Mutations in a minibinder against Holliday junction resolvase

Target, Holliday junction resolvase: MTHEELCEATARKFVQTFALWEVKGKWENPDVITWNSSGRSTIYEIKMSRSDFLADFKKKCRQAENKKAGCKFYYVCYGDFIKKEDVPENWGLIHYINGKFKIIKYPPSDWELRNEDINRDRDLQGEIIMLVNFILCNKYYNQQRYCFNKRYKR

Starting binder: MSRLQKNLQEFLDNARERYEKNPDDKEIAFEFYALLIVMKMLTKGDPELAAVRAEVLEDLKRVGAILEKKYGDDPMFQKIKSLL

Folding the sequences together gives this model.
Amino acid sequence: MTHEELCEATARKFVQTFALWEVKGKWENPDVITWNSSGRSTIYEIKMSRSDFLADFKKKCRQAENKKAGCKFYYVCYGDFIKKEDVPENWGLIHYINGKFKIIKYPPSDWELRNEDINRDRDLQGEIIMLVNFILCNKYYNQQRYCFNKRYKR
Amino acid sequence: MSRLQKNLQEFLDNARERYEKNPDDKEIAFEFYALLIVMKMLTKGDPELAAVRAEVLEDLKRVGAILEKKYGDDPMFQKIKSLL
Repeated sequence: MTHEELCEATARKFVQTFALWEVKGKWENPDVITWNSSGRSTIYEIKMSRSDFLADFKKKCRQAENKKAGCKFYYVCYGDFIKKEDVPENWGLIHYINGKFKIIKYPPSDWELRNEDINRDRDLQGEIIMLVNFILCNKYYNQQRYCFNKRYKR
Repeated sequence: MSRLQKNLQEFLDNARERYEKNPDDKEIAFEFYALLIVMKMLTKGDPELAAVRAEVLEDLKRVGAILEKKYGDDPMFQKIKSLL
């Protein structure tokens, strides 16, 4: 299974309203981003190896003060090489094993975030640009890297 | 006004100005309309974003009516509008 294949599988599994995978943004390129009907977003970062995870973890620590896309964040690994104790407190963890997703750790819930500004560190402009680019230019760039929840097509 | 509210207000103001300086540029108009739809969705339910959301909703009504008259039969306009 390739990184892109797991990105697509993750997007299709966890889409709430709609999702993009392998997104080209202005400042960042999330592996998967989903939005719910209230406009809250979730980022899924796909890891195919532990070395890939450790390299990414170092980069995120150096960039912790920067705004980034997403309200909620998960790591998704192909296997079980990332453990619950490996991920930051505010990140969730999902294992993909034998064609199945298993949530190992949840990020803070909406109730836990309600007493804080959920958009305080969110790069909402970056998310807007991703969506506008999808709408206008998906034919030429990322047109095949999206899905809708079938309930929301009604 | 929060820092996010200020940043989004400035972003909206710049996009609106670009559209209003180029009202007959179809690509700029569709970009602005798509931006307004997305901002409506992404600002929902946040009281700190209520002011910019109110402007987005007013712009959507105004620009939507203009573009319906100019481009109502355009397939791309209908695609963008369908996200409302």

All structures and binding effects described here were obtained by prediction, and none was measured.

1. The first candidate introduced Ala34→Arg into the starting binder, the initial parent sequence. Ala34, in helix 2, had rested against target Ile135. Predicted binding was greatly reduced. No reliable complex was obtained, probably because a long, charged side chain fitted poorly where a methyl group had met a hydrophobic surface.

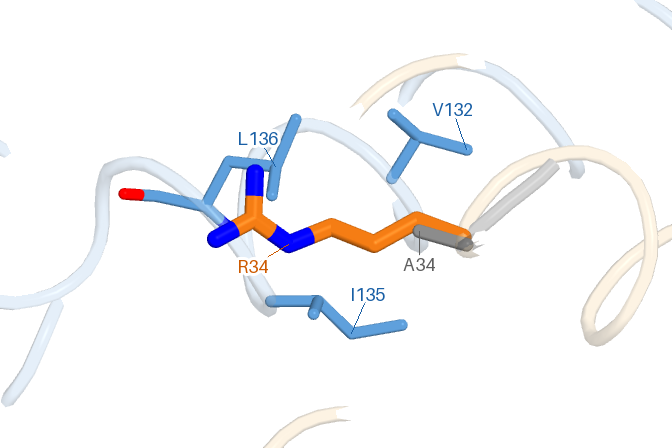
Ala34→Arg overlaid on the parent's pose near target Val132, Ile135 and Leu136, with the old side chain gray, the new one orange and target residues blue. These views use one predicted model apiece and draw its polar contacts as dashes; a bond that most other predictions lack is treated as absent in the text.

2. Glu55→Gln altered a helix 3 residue that had no persistent contact with the target. Predicted binding was essentially unchanged, and the parent sequence was kept. Gln55 also stayed clear of the target, which likely explained why removing the charge mattered little.

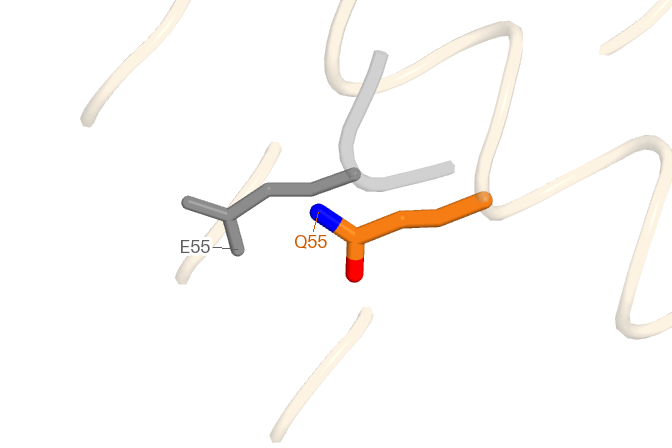
Glu55→Gln, with no target residue near enough to be drawn.

3. Met39→Phe replaced a helix 2 side chain that lay against target Ile128. The candidate was far less likely to bind, by the model, and was dropped. Its placement was uncertain, but a rigid ring may have been unable to occupy the space that flexible methionine filled.

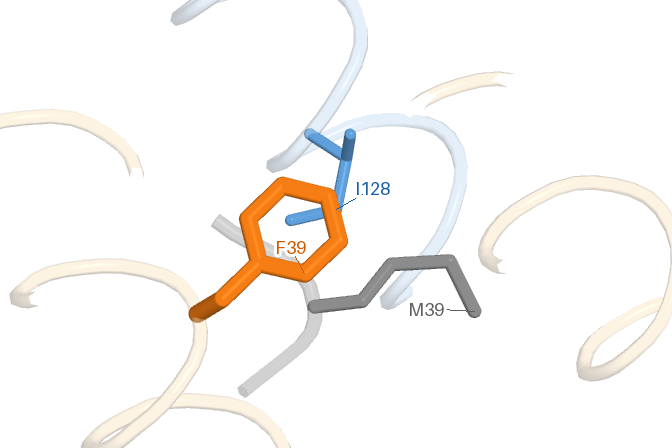
Met39→Phe beside target Ile128.

4. Leu42→Met/Ile80→Tyr changed helices 2 and 4 together. Leu42 had nestled among target Trp35, Gly39, Leu124, Glu127, Ile128 and Leu131, while Ile80 had met target Ile135 and Leu136. Predicted affinity was lower, and neither mutation was retained. No dependable binding arrangement emerged. Either loss of a branched aliphatic side chain could have disturbed the packing, and their effects could not be separated.

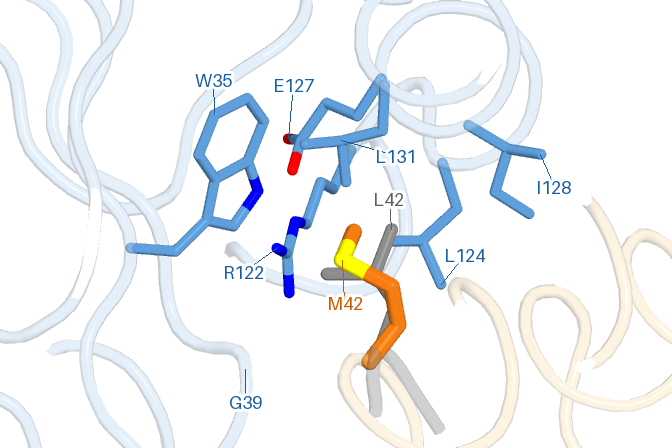
Leu42→Met among target Trp35, Gly39, Leu124, Glu127, Ile128 and Leu131.

5. Leu8→Ala shortened a helix 1 residue that had pressed against target Leu124. The modelled interface improved markedly, and this candidate became the parent sequence. Ala8 only grazed Leu124, and binder Leu4 lost its packing with target Asn119, but binder loop residue Gly45 gained a backbone-to-backbone hydrogen bond with target Ser38. Removing bulk may have let the binder settle into a more favorable position.

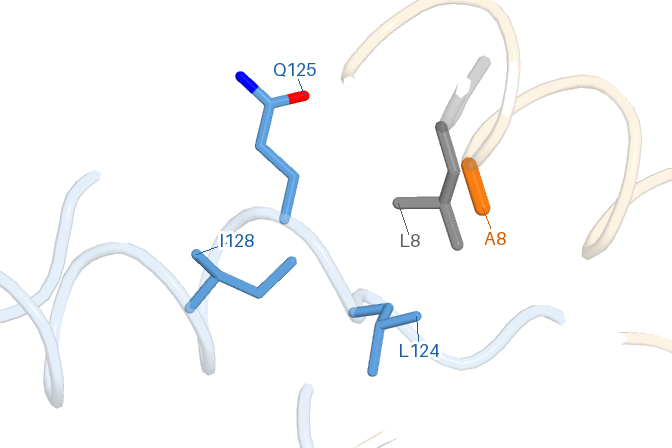
Leu8→Ala near target Leu124, Gln125 and Ile128.

6. Leu35→Trp enlarged a helix 2 residue that had only brushed target Ile128 and Val132. The candidate was predicted to bind much more weakly and was set aside. The model could not place it with confidence. The light contact made by leucine probably did not mean that there was room for an indole ring.

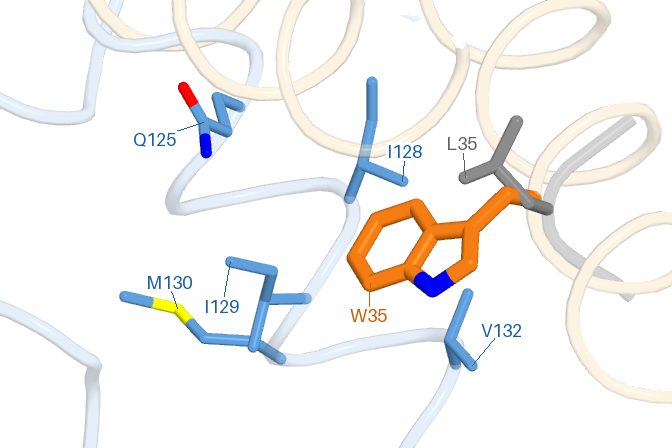
Leu35→Trp overlaid on the parent's pose near target Gln125, Ile128, Ile129 and Val132.

7. In Asn7→Leu, the original helix 1 residue had made marginal contact with target Lys67. Predicted binding was sharply reduced, so Asn7 stayed. No credible complex resulted. A polar amide may have suited the lysine's surroundings better than leucine did, although so faint a contact did not explain the size of the loss.

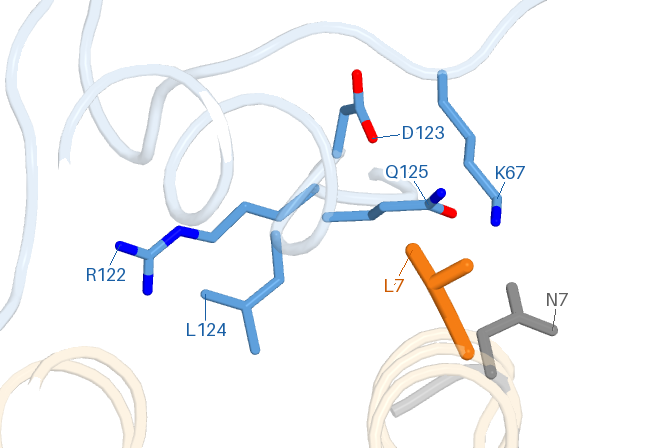
Asn7→Leu overlaid on the parent's pose near target Lys67, Arg122, Asp123 and Leu124.

8. Val38→Gln was made in helix 2, where valine had sat against target Ile128, Leu131 and Val132. The modelled interface deteriorated severely, and the mutation was discarded. The binding geometry was left unresolved. A longer, polar side chain would likely have been buried among aliphatic groups that offered it no hydrogen-bond partners.

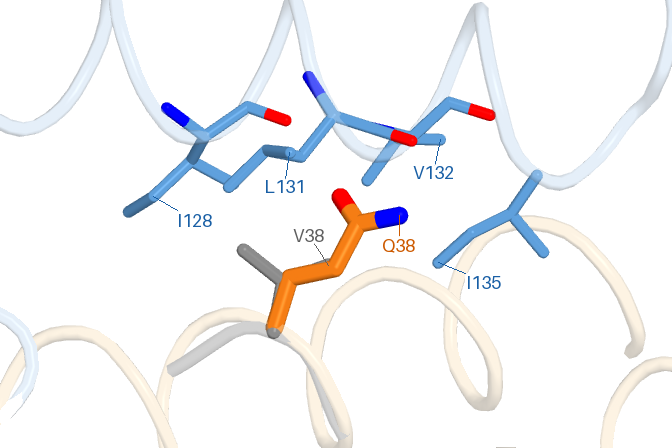
Val38→Gln overlaid on the parent's pose against target Ile128, Leu131, Val132 and Ile135.

9. Leu4→Phe/Met41→Tyr introduced aromatic residues into helices 1 and 2. Leu4 had skimmed target Arg122 and Leu124, and Met41 had lightly touched target Ser38, Gly39 and Leu131. Predicted affinity was higher, and both mutations entered the parent sequence. Phe4 packed against Leu124, while Tyr41 lay against target Trp35 and Gly39 and hydrogen-bonded to the backbone of target Asn36. Tyrosine plausibly suited this site by offering both a ring and a hydroxyl, but this candidate alone could not apportion the gain.

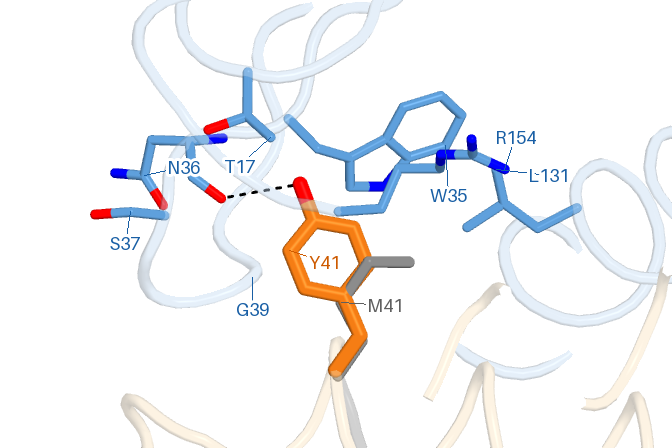
Met41→Tyr beside target Trp35, Asn36, Ser37 and Gly39.

10. Leu35→Met/Val38→Glu combined two helix 2 mutations. Leu35 had been in slight contact with target Ile128 and Val132, and Val38 in close contact with target Ile128, Leu131 and Val132. By the model, this candidate was much less likely to bind, and the parent sequence stood. No trustworthy complex was found. Burial of a carboxylate was a likely cause, consistent with the glutamine result at position 38, though Met35 may also have contributed.

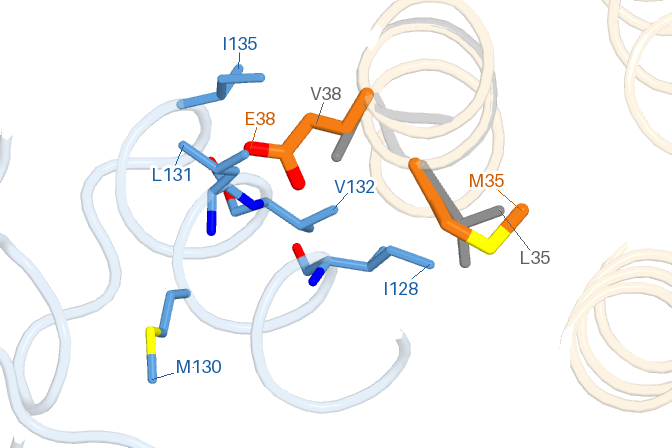
Leu35→Met/Val38→Glu overlaid on the parent's pose near target Ile128, Leu131, Val132 and Ile135.

11. Leu83→Tyr changed a helix 4 residue that had leaned on target Ile135. The candidate was predicted to bind more tightly and was adopted as the parent sequence. Tyr83 kept that contact and also reached target Phe134, suggesting that its ring covered more of this hydrophobic patch.

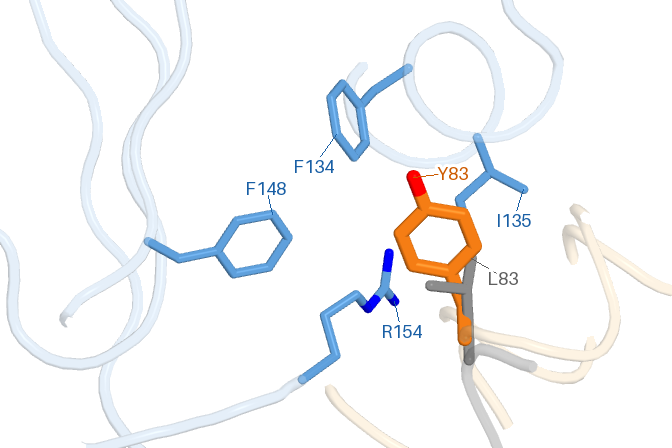
Leu83→Tyr near target Phe134, Ile135, Phe148 and Arg154.

12. Leu42→Ala truncated the helix 2 residue surrounded by target Trp35, Gly39, Leu124, Glu127, Ile128 and Leu131. Predicted affinity was far lower, and leucine was retained. The candidate had no well-defined position on the target. Alanine presumably left this largely hydrophobic pocket unfilled, and the earlier candidate containing Met42 was also compatible with a preference for leucine's shape.

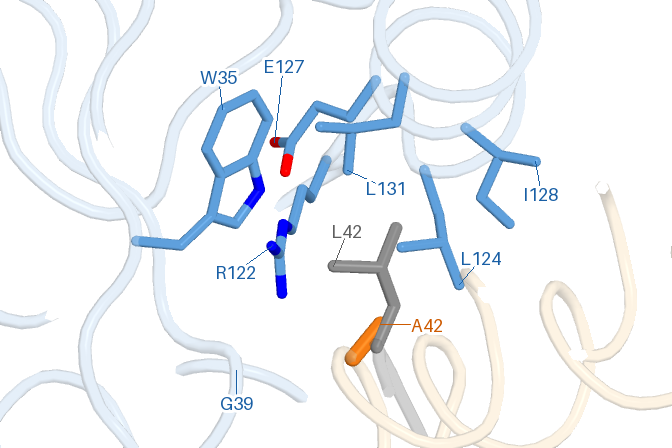
Leu42→Ala among target Trp35, Gly39, Leu124, Glu127, Ile128 and Leu131.

13. Met76→Val affected a helix 4 residue that had just reached target Leu136. The model showed no appreciable change in binding, and the mutation was not carried forward. Val76 made no lasting contact with the target, so the methionine contact had probably contributed little.

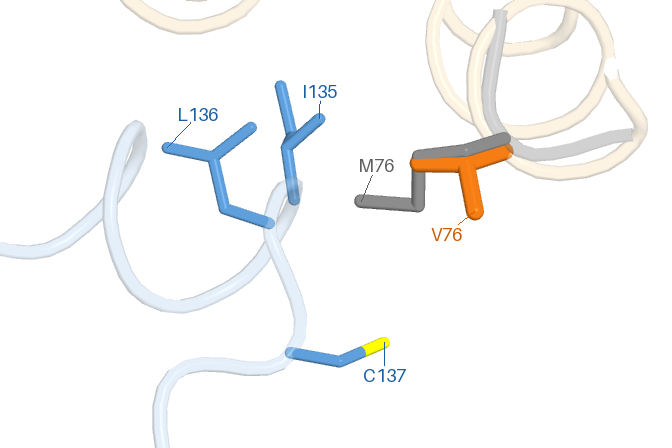
Met76→Val near target Ile135, Leu136 and Cys137.

14. Phe4→Leu restored the starting residue in helix 1, where phenylalanine in the current parent sequence had lain against target Asn119 and Leu124. Predicted binding remained about the same, and Phe4 was kept. Leu4 packed against Leu124 alone, and binder Asp46 lost its hydrogen bond to Asn119. The Asn119 contacts therefore appeared dispensable, and Tyr41 seemed the likelier source of the gain in candidate 9.

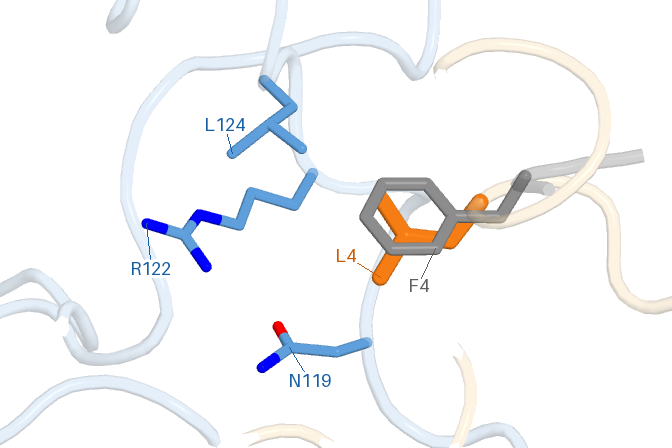
Phe4→Leu near target Asn119, Arg122 and Leu124.

15. Phe11→Tyr/Glu48→Gln paired mutations in helix 1 and a loop. Phe11 had rested on target Gln125 and Ile128, whereas Glu48 had made only glancing contact with target Asn119. A large deterioration of the modelled interface followed, and both mutations were rejected. No convincing complex was produced. The added hydroxyl may have crowded the target helix, but an effect of neutralizing Glu48 could not be excluded.

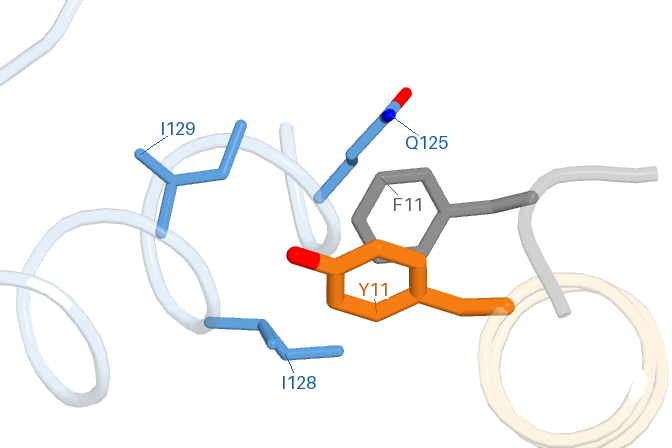
Phe11→Tyr near target Gln125, Ile128 and Ile129.

16. Phe11→Thr/Tyr83→Asp removed aromatic rings from helices 1 and 4. Phe11 had covered target Gln125 and Ile128, and Tyr83 had covered target Phe134 and Ile135. Predicted affinity was roughly unchanged, and the parent sequence remained in place. Thr11 barely reached Gln125 and Ile128, and Asp83 only grazed target Arg154. However, binder Leu35 now packed against target Ile128, and binder Leu84 against target Ile135. These neighboring leucines may have compensated for the missing rings.

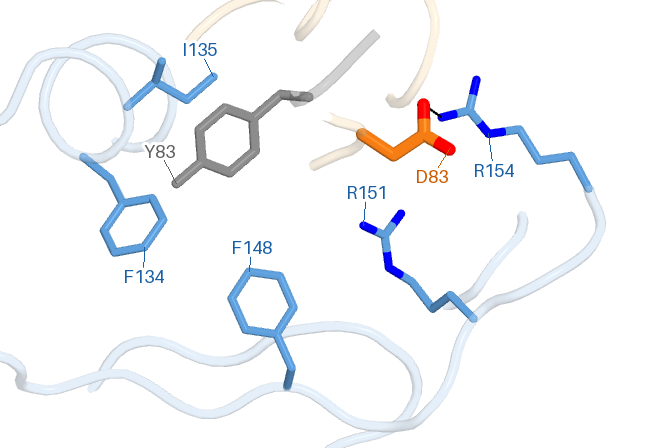
Tyr83→Asp near target Phe134, Ile135, Arg151 and Arg154.

The best design overall was candidate 11, which carried Leu4→Phe/Leu8→Ala/Met41→Tyr/Leu83→Tyr. Its interface was modelled with confidence, and its predicted binding was greatly improved over that of the starting binder.

Final binder: MSRFQKNAQEFLDNARERYEKNPDDKEIAFEFYALLIVMKYLTKGDPELAAVRAEVLEDLKRVGAILEKKYGDDPMFQKIKSYL

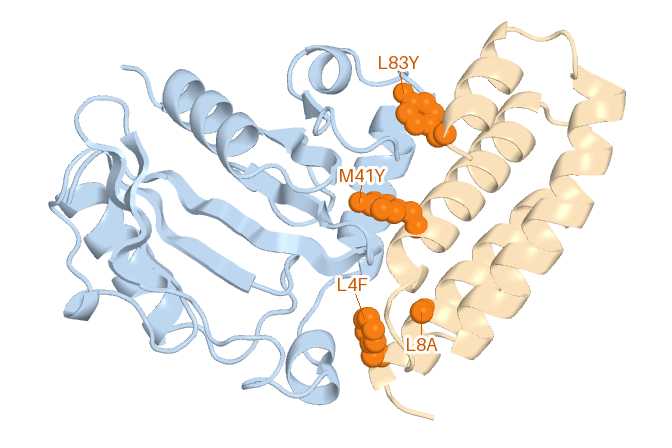
The whole final complex, with the target pale blue, the binder pale orange and side chains differing from the start shown as orange spheres.

The predictions favored a closely fitted hydrophobic surface against the target helix bearing Leu124, Ile128, Leu131, Val132, Ile135 and Leu136. Binder helix 2 carried the center of this interface. It did best with small Ala34, compact and nonpolar Val38, flexible Met39 and pocket-filling Leu42. Beside this core, the model favored a binder with Tyr41, which packed against target Trp35 and hydrogen-bonded to the Asn36 backbone. A small residue at binder position 8 was also favored, and it came with a backbone hydrogen bond between binder Gly45 and target Ser38.

The edges appeared more adaptable. Binder position 4 accepted leucine or phenylalanine against target Leu124. In helix 4, Ile80 met target Ile135 and Leu136, and tyrosine was preferred to leucine at position 83, although the rings at positions 11 and 83 could be replaced together with little predicted cost. The mutations tried at positions 55 and 76 made little difference.

The predictions argued against arginine at binder position 34, large rings at 35 or 39, polar or charged residues at 38, truncation at 42 and leucine in place of Asn7. Tyrosine at 11 or 80 also warranted caution, though each was tested only alongside another mutation.